The target was the toxin CcdB: MARFDVFLGSGNAPYLLDVQANELSDLNTRVVVPLIPVSEAPKPAQALNPIFKVDGAQCVMVTQYLAAIPAKTLKKATCSLADRRDEITAALDLLFFGF

The starting antibody Fv, numbered sequentially along each chain, was: VH: DVQLQESGPSLVKPSQTLSLTCSVTGDSIINRSWSWIRKFPGNRLEYMGYVFVFGDTLYNPSLKSRISITRDTSKNQYYLDLNSVTTEDTATYYCANYSGDYWGQGTLVTVSA VL: DIVLTQSPATLSVTPGNSVSLSCRASQSVDDWLHWYQQKSHESPRLLIKYASELASGIPSRFSGSGSGTDFTLSINSVETEDFGMYFCQQFDENTSTFGGGTKLEIK

Computed backbone of the complex, before any changes:
């Protein structure tokens, strides 16, 4: 498992985006951000809530709902958004630093 | 196949709280975001508010001091409470999912002494 | 608050002809605008989502266009079942609003 891998979630968060640094892969937890269908989300704030295509569906990265979860609950990644890392890191920077 | 059904009183007295239930079948309510909308006499629609898939709510500012939207995932229901009603709250009330694909049939609520 | 102004208020048309309905927003809503049909004594029915995407089960004679502040619903070759009210709905980060509606009626 690697940073920017996307995992299956459950219920209200069908996908989880792994945003934790690879250098911290030995921790018992990982920080993830929900990816939810655009149909279930309020209008995305531009840089804070980028939209990605995951398994053929348009999903919103709901950055303000990030959470730490037990690493062992993350099974097989369905895809990776590493090619979109600049948008993901910009959203996290906006959340934590405001710019 | 998702289906929604409103239930509650058809008549409420002024100053009371209007309480409605939306019963959902065909999906778990934790999987979606859910709205309340009302239609006044004269065909004017008003968006009242929604409960987000994670449980947060967002309300129409004109209603913010009087409205509450809640949900009970064990019953697969979500609710509208509108406090301190007046005759101007007489309308047909709809529940719907946030994206608007599924609507209940609507329930007419009359506010009258 | 974002105000949606629909025009005309009433549109009379002979079945078989085509019509266009207008929705104008007081501020940009990008493409976050939906169109609904509501017939007498029925619930609203989603026709178009995100300005131009046809909703599931809606006939291809319906189409949507526009972005920002100016939006159009087009009905190609109106059928008798199409008469009724049409509403646009916008979403912003804070809330949602509806337009005042356009009544489509037989000429």
């Amino acid at each position: 498992m690697a940073r920017f891998d996307v995992f299956l979630g459950s219920g209200n968060a069908p996908y989880l985006l792994d945003v934790q640094a690879n250098e911290l892969s030995d921790l018992n937890t990982r920080v993830v951000v929900p990816l939810i269908p655009v149909s279930e989300a309020p209008k995305p704030a531009q840089a804070l809530n980028p939209i990605f295509k995951v398994d053929g569906a348009q999903c919103v990265m709901v950055t303000q709902y990030l959470a730490a979860i037990p690493a062992k609950t993350l099974k097989k990644a369905t895809c990776s958004l590493a090619d979109r890392r600049d948008e993901i890191t910009a959203a996290l920077d906006l959340l934590f630093f405001g710019f | 196949d998702v289906q929604l059904q409103e239930s509650g009183p058809s008549l409420v007295k002024p100053s009371q709280t209007l309480s409605l239930t939306c019963s959902v079948t065909g999906d778990s309510i934790i999987n979606r975001s859910w709205s309340w909308i009302r239609k006044f006499p004269g065909n004017r629609l008003e968006y009242m508010g929604y409960v987000f898939v994670f449980g947060d709510t967002l309300y129409n500012p004109s209603l913010k001091s009087r409205i509450s939207i809640t949900r009970d995932t064990s019953k697969n229901q979500y609710y509208l409470d509108l406090n301190s009603v007046t005759t101007e709250d007489t309308a047909t009330y709809y529940c719907a999912n946030y994206s608007g694909d599924y609507w209940g049939q609507g329930t007419l609520v009359t506010v009258s002494a | 608050d974002i105000v949606l102004t629909q025009s005309p208020a009433t549109l009379s048309v002979t079945p078989g002809n085509s019509v266009s309905l207008s929705c104008r927003a007081s501020q940009s809503v990008d493409d976050w605008l939906h169109w609904y049909q509501q017939k007498s004594h029925e619930s609203p029915r989603l026709l178009i989502k995100y300005a131009s995407e046809l909703a599931s089960g809606i006939p291809s004679r319906f189409s949507g266009s526009g972005s920002g502040t100016d939006f159009t619903l087009s009905i190609n070759s109106v059928e008798t079942e199409d008469f009724g009210m049409y509403f646009c709905q916008q979403f912003d980060e804070n809330t949602s609003t509806f337009g005042g509606g356009t009544k489509l009626e037989i000429k």

Every structure and binding outcome described here came from computational prediction, and none was measured.

I'd call VH I30->E a predicted winner for binding CcdB. In CDR-H1, the isoleucine had rested against the target's G11, whereas the glutamate only brushed G11 and N12. A polar side chain may have suited this edge of the interface, although no new interaction explained the gain. This mutant became the baseline.

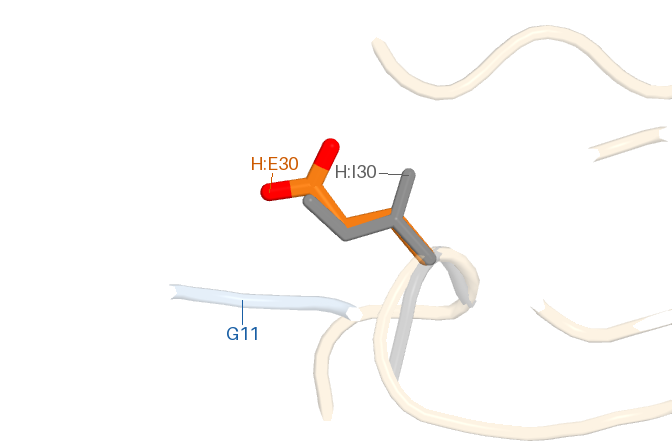
VH I30->E beside CcdB G11, with the old side chain in gray, the new one in orange and the target in blue. Each close-up shows one of several predicted models, with close polar atoms joined by dashes; the discussion ignores those that don't recur across predictions.

The model suggested that VL F91->E left affinity far lower than before. The CDR-L3 phenylalanine had only grazed CcdB K43, and the glutamate's backbone formed a hydrogen bond to that lysine. Elsewhere, however, VH F52 lost contact with the target's I36 and Y65, and VH F54 with I36. Those hydrophobic losses probably outweighed the gains, and the mutation was dropped.

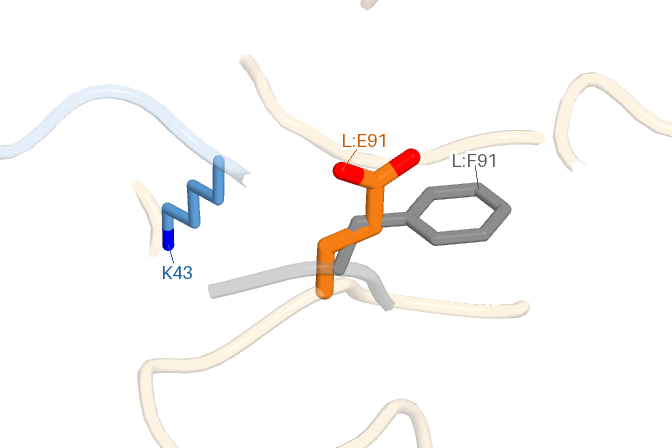
VL F91->E beside CcdB K43.

Introduced into the baseline, VH E30->R produced a loss in predicted binding. The glutamate had lain at the fringe of CcdB G11 and N12, and the arginine skimmed N12 alone. The position may have preferred negative to positive charge, but such faint contacts could not show why. The glutamate stayed.

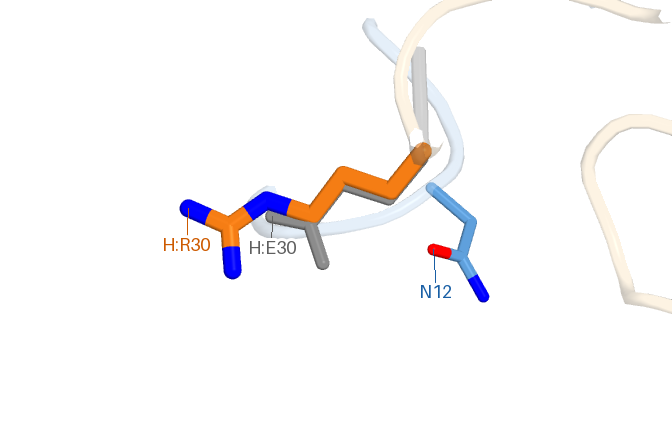
VH E30->R beside CcdB N12.

With VH V53->P and VH Y98->K, predicted binding weakened sharply. The CDR-H2 valine had touched CcdB N12 and hydrogen-bonded to it through its backbone, while the CDR-H3 tyrosine had covered the target's A41 and P42. The mutant could not be placed reliably on the target. Proline restricts the backbone and lysine puts a charge where a ring was, so either could have been responsible.

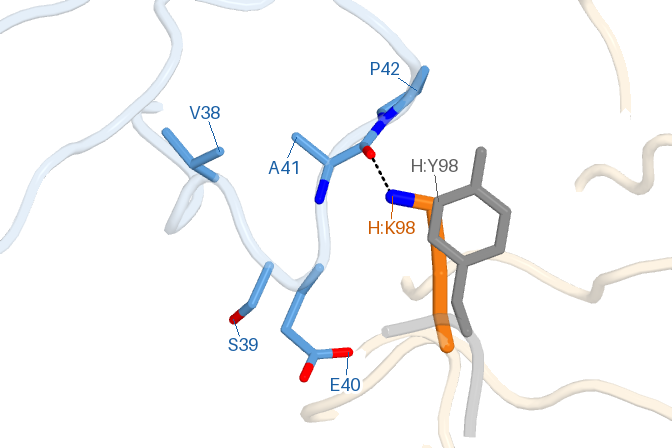
VH Y98->K with CcdB residues V38 to P42.

The VH W34->L mutant was predicted to bind worse. Neither residue made a consistent contact with CcdB, yet the neighbors shifted. VH N31 gained contact with the target's N12 and A13, while VH R32, F52 and V53 lost packing against the target's E40, I36 and N12, respectively. The tryptophan probably supported the binding loops from within, and it was retained.

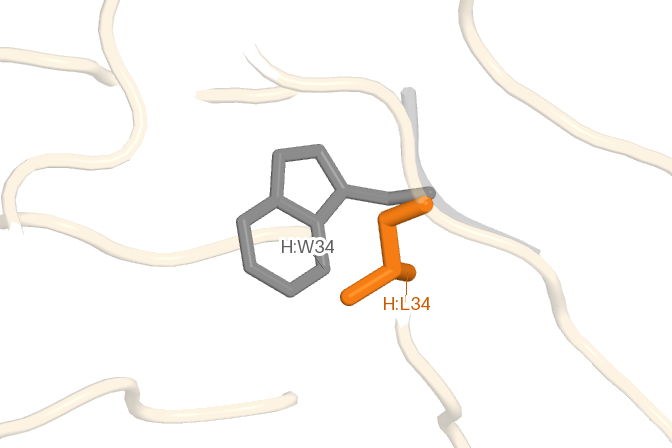
VH W34->L, with no target residue near enough to be drawn.

Binding-wise, the VH Y98->N mutant was severely impaired in the model. The tyrosine had lain against CcdB A41 and P42, and with asparagine no dependable binding arrangement emerged. As the only mutation, this isolated the importance of VH position 98. A small polar amide was presumably a poor substitute for a broad ring over nonpolar alanine and proline.

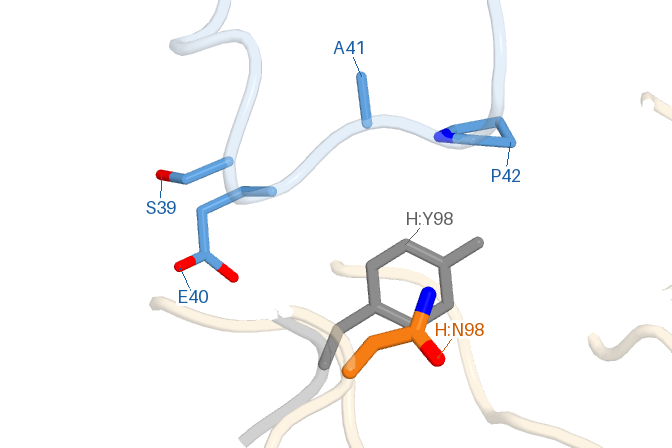
VH Y98->N with CcdB S39, E40, A41 and P42.

I'd call the pairing of VL D30->E and VL D92->P a loser for predicted binding. Both aspartates had formed salt bridges with CcdB K43, and their replacements hardly reached it. VL W32 also lost the target's P42, although VH Y50 picked it up. Keeping the charge at VL position 30 did not preserve its bridge, perhaps because glutamate was too long or because the proline reshaped the neighboring loop.

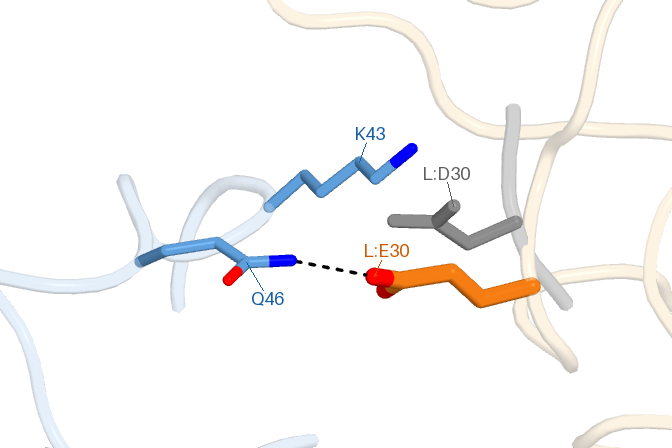
VL D30->E with CcdB K43 and Q46.

The model suggested that VL Y50->L with VL F91->W left affinity lower than before. The leucine gave up the tyrosine's light contact with CcdB V38 and S39. The tryptophan's backbone hydrogen-bonded to the target's K43, and VH Y98 gained contacts with its E40 and A41. As with VL F91->E, though, VH F52 and F54 lost CcdB I36, and VH F52 lost Y65 too. Replacing VL F91 may have disturbed that patch both times, but here the leucine could have contributed.

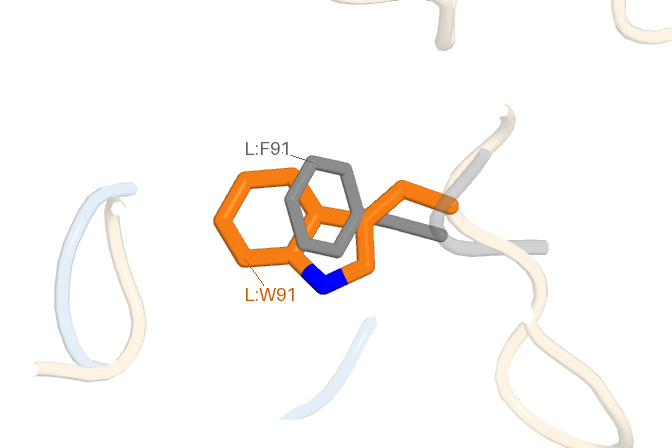
VL F91->W, shown without target residues.

Introduced into the baseline together, VH R32->F and VH V53->Q produced a large loss in computed binding. The arginine had formed a salt bridge with CcdB E40, and the valine had sat against the target's N12. The mutant yielded no trustworthy complex. Phenylalanine cannot pair with a carboxylate, which offered a plausible cause, but its effect could not be separated from the glutamine's.

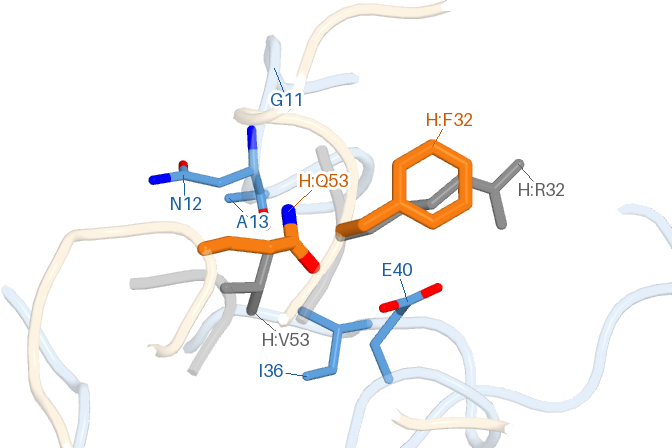
VH R32->F and VH V53->Q laid onto the baseline's pose, with CcdB G11, N12, A13, I36 and E40.

With VL W32->Y, predicted binding held about steady. The CDR-L1 tryptophan had spanned CcdB P42, K43 and P44, and the tyrosine kept the latter two. Aromatic faces fit well against proline rings and the hydrocarbon part of lysine, so the smaller ring apparently covered enough of this loop. Without a clear gain, the baseline kept its tryptophan.

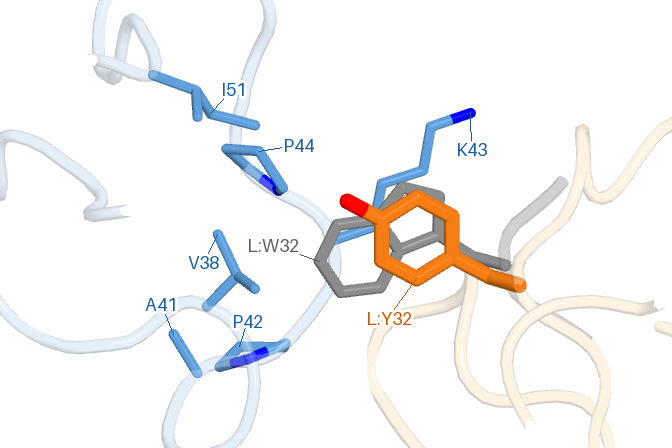
VL W32->Y with CcdB V38, A41 to P44, and I51.

The mutant carrying VH D56->G and VL Y50->I was predicted to bind far worse. The aspartate had both leaned on CcdB Y65 and hydrogen-bonded to it, while the tyrosine had just reached the target's V38 and S39. The mutant's placement was too uncertain to read new contacts. Glycine's lack of a side chain was the more obvious suspect, although the earlier mutant that replaced VL Y50 had also fared worse.

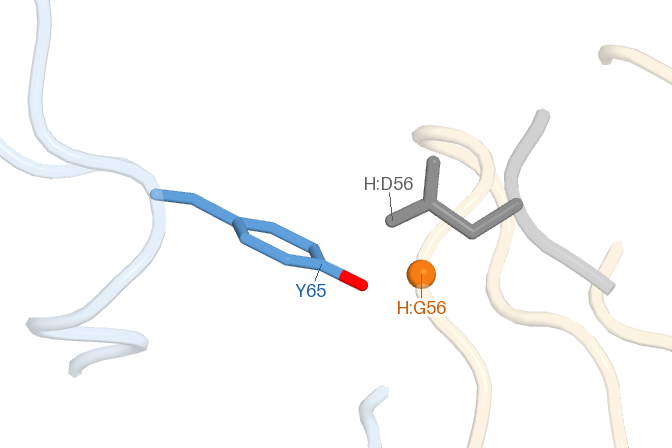
VH D56->G beside CcdB Y65.

Binding-wise, the mutant combining VH S33->I and VL D30->G was computed to be badly impaired. The serine had made hydrogen bonds with CcdB E40 involving both residues' backbones, and the aspartate had paired with the target's K43. No convincing bound structure remained. Isoleucine has no hydroxyl and glycine no charge, so the loss could have arisen at either polar anchor, or both.

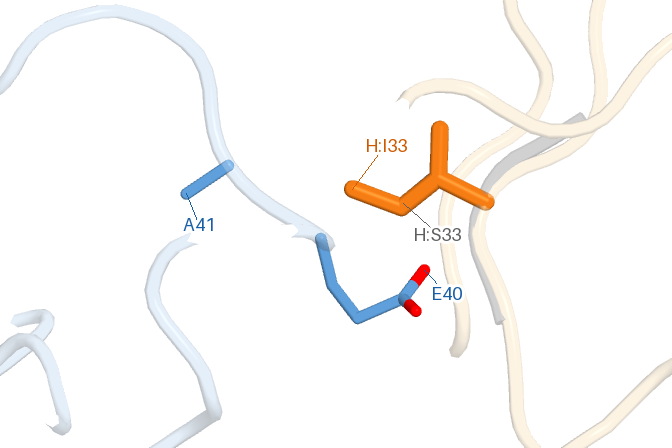
VH S33->I laid onto the baseline's pose, with CcdB E40 and A41.

I'd call VH Y50->F plus VH Y98->K a heavy loser for predicted binding. VH Y50, in CDR-H2, had made only glancing contact with CcdB P42, whereas VH Y98 had pressed against both A41 and P42. The model could not settle on a complex. Given the result with asparagine alone, losing the ring at VH position 98 seemed the likelier cause.

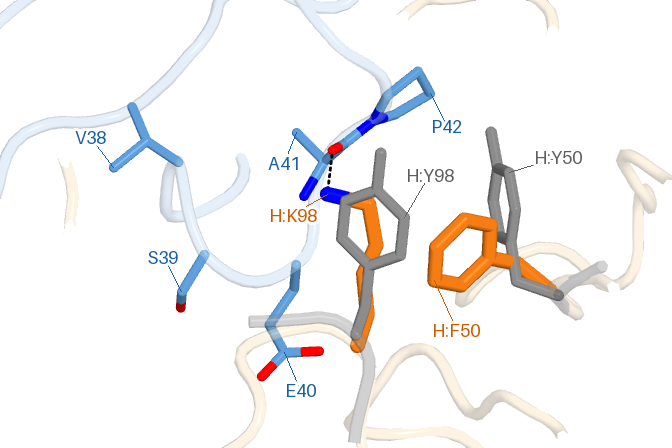
VH Y50->F and VH Y98->K with CcdB residues V38 to P42.

The model suggested that VH V53->I with VH Y98->F left affinity higher than before. The isoleucine stayed against CcdB N12, though without the valine's backbone hydrogen bond. The phenylalanine kept the target's A41 and P42 and added E40. Unlike lysine or asparagine, it preserved the ring, which implied that the ring mattered more than the hydroxyl. Neither mutation could be credited alone, and both entered the baseline.

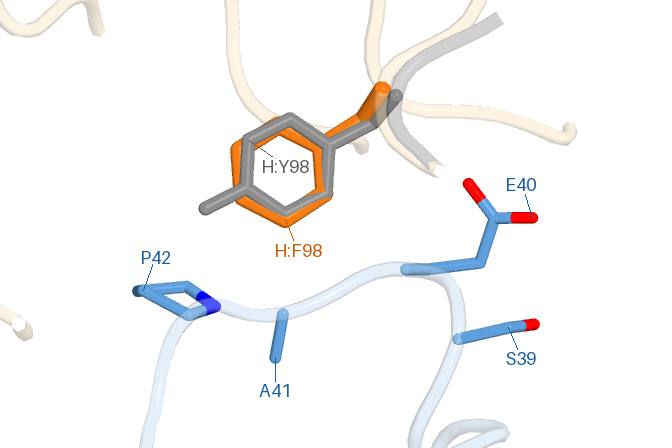
VH Y98->F with CcdB S39, E40, A41 and P42.

Introduced into this baseline, VL W32->L produced a steep loss in predicted binding. Where the tryptophan had covered CcdB P42, K43 and P44, the leucine met only K43. That lysine also lost its packing with VL D30 and its backbone hydrogen bond with VL F91. Since tyrosine had been tolerated, the site seemed to need a broad aromatic face beyond simple hydrophobicity.

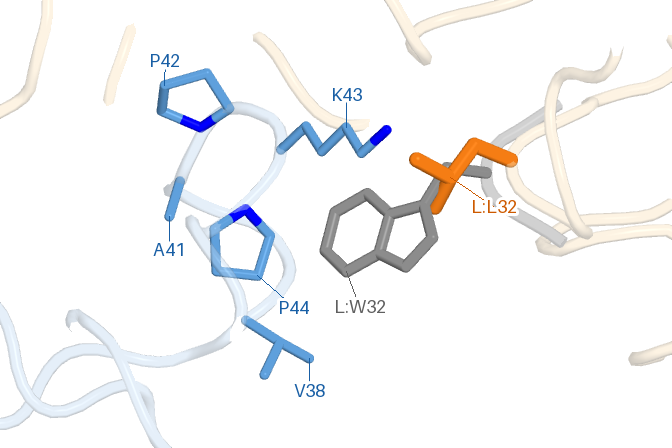
VL W32->L with CcdB V38 and A41 to P44.

With VH N31->Y and VL E93->R, predicted binding improved. The asparagine had merely skirted CcdB G11, N12 and E40, but the tyrosine settled against N12, A13 and P14. In CDR-L3, the arginine kept the glutamate's contact with the target's A45 and added P44. VH I53 and F54 both left CcdB N12, gaining I36 and P14, respectively. Wider coverage of the two target loops probably helped, though each mutation's share was unknown. Both were carried into the baseline.

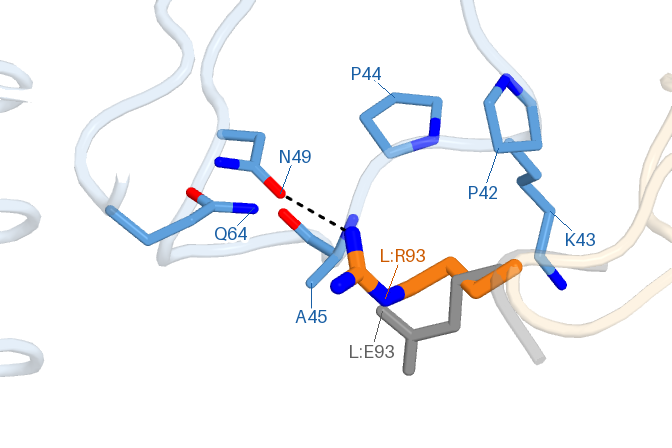
VL E93->R with CcdB P42 to A45, N49 and Q64.

The mutant with VL D30->S and VL W32->H bound far worse in the model. The aspartate had supplied a salt bridge to CcdB K43, and the tryptophan had lain along P42 to P44. No reliable complex was found for the replacements. A neutral serine and a smaller, more polar ring may each have loosened the hold on this loop, and neither was kept.

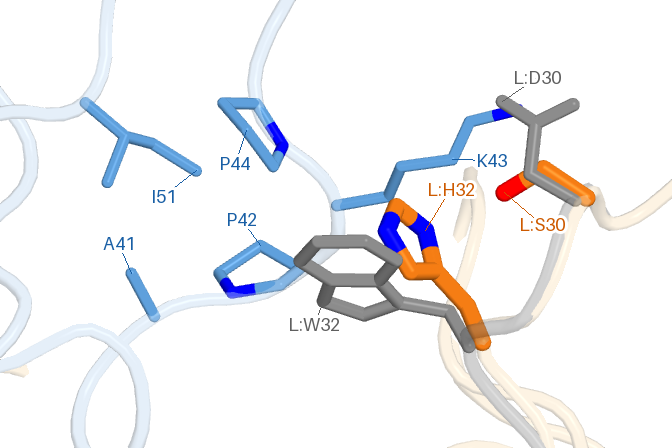
VL D30->S and VL W32->H laid onto the baseline's pose, with CcdB A41 to P44 and I51.

Binding-wise, the VH Y50->M mutant was predicted to be greatly impaired. The methionine engaged CcdB P42 more fully than the tyrosine had, and nearby CDR-H2 residues gained contacts too. However, VH R32 lost its salt bridge with the target's E40, VH I53 lost contact with that same glutamate, and VH Y31 came away from CcdB P14. The tyrosine may have held its neighbors in position, and it was retained.

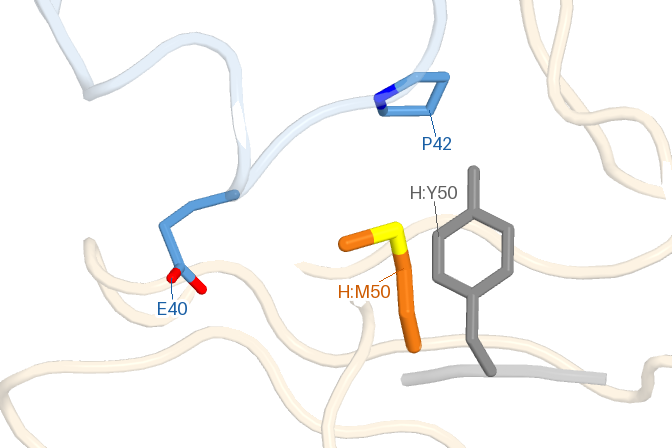
VH Y50->M with CcdB E40 and P42.

The best design carried VH I30->E, N31->Y, V53->I and Y98->F together with VL E93->R, and was predicted to bind far better than the starting Fv, with a confidently modelled interface.

Its sequence was: VH: DVQLQESGPSLVKPSQTLSLTCSVTGDSIEYRSWSWIRKFPGNRLEYMGYVFIFGDTLYNPSLKSRISITRDTSKNQYYLDLNSVTTEDTATYYCANFSGDYWGQGTLVTVSA VL: DIVLTQSPATLSVTPGNSVSLSCRASQSVDDWLHWYQQKSHESPRLLIKYASELASGIPSRFSGSGSGTDFTLSINSVETEDFGMYFCQQFDRNTSTFGGGTKLEIK

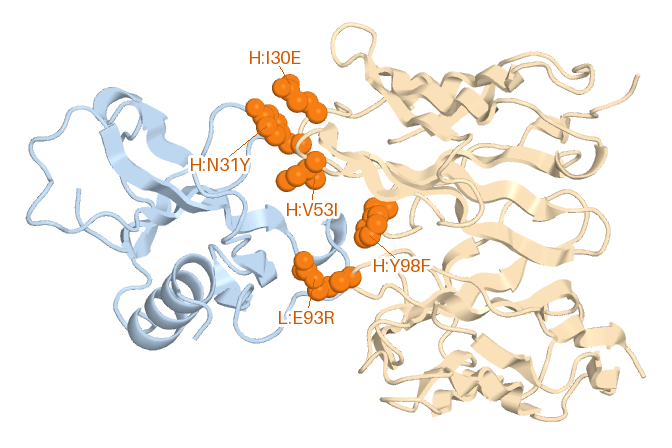
The final complex, with CcdB in pale blue, the Fv in pale orange and the side chains that differ from the start as orange spheres.

Overall, the predictions favored aromatic rings against CcdB's prolines and nearby nonpolar surface. VH F98 covered the target's E40 to P42, and VL position 32 needed tryptophan or tyrosine against its K43 and P44. VH F52, I53 and F54 formed a hydrophobic cluster around CcdB I36, with the two rings also reaching Y65. At the margins, the model favored glutamate at VH position 30, and the combination of VH Y31 over the target's N12 to P14 with VL R93 over its P44 and A45.

The favored designs also kept their polar anchors: the positive VH R32 and small, hydrogen-bonding VH S33 at CcdB E40, the acidic VL D30 and the backbone of VL F91 at CcdB K43, and VH D56 at CcdB Y65. The arginine, serine and aspartates were changed only in double mutants, so their individual importance remained an inference.

The predictions argued against lysine or asparagine at VH position 98, leucine at VL position 32, and replacing VH W34, VH Y50 or VL F91 merely because their rings made little contact with the target. Above all, they disfavored new contacts gained at the expense of the packing around CcdB I36 or the salt bridges to its E40 and K43.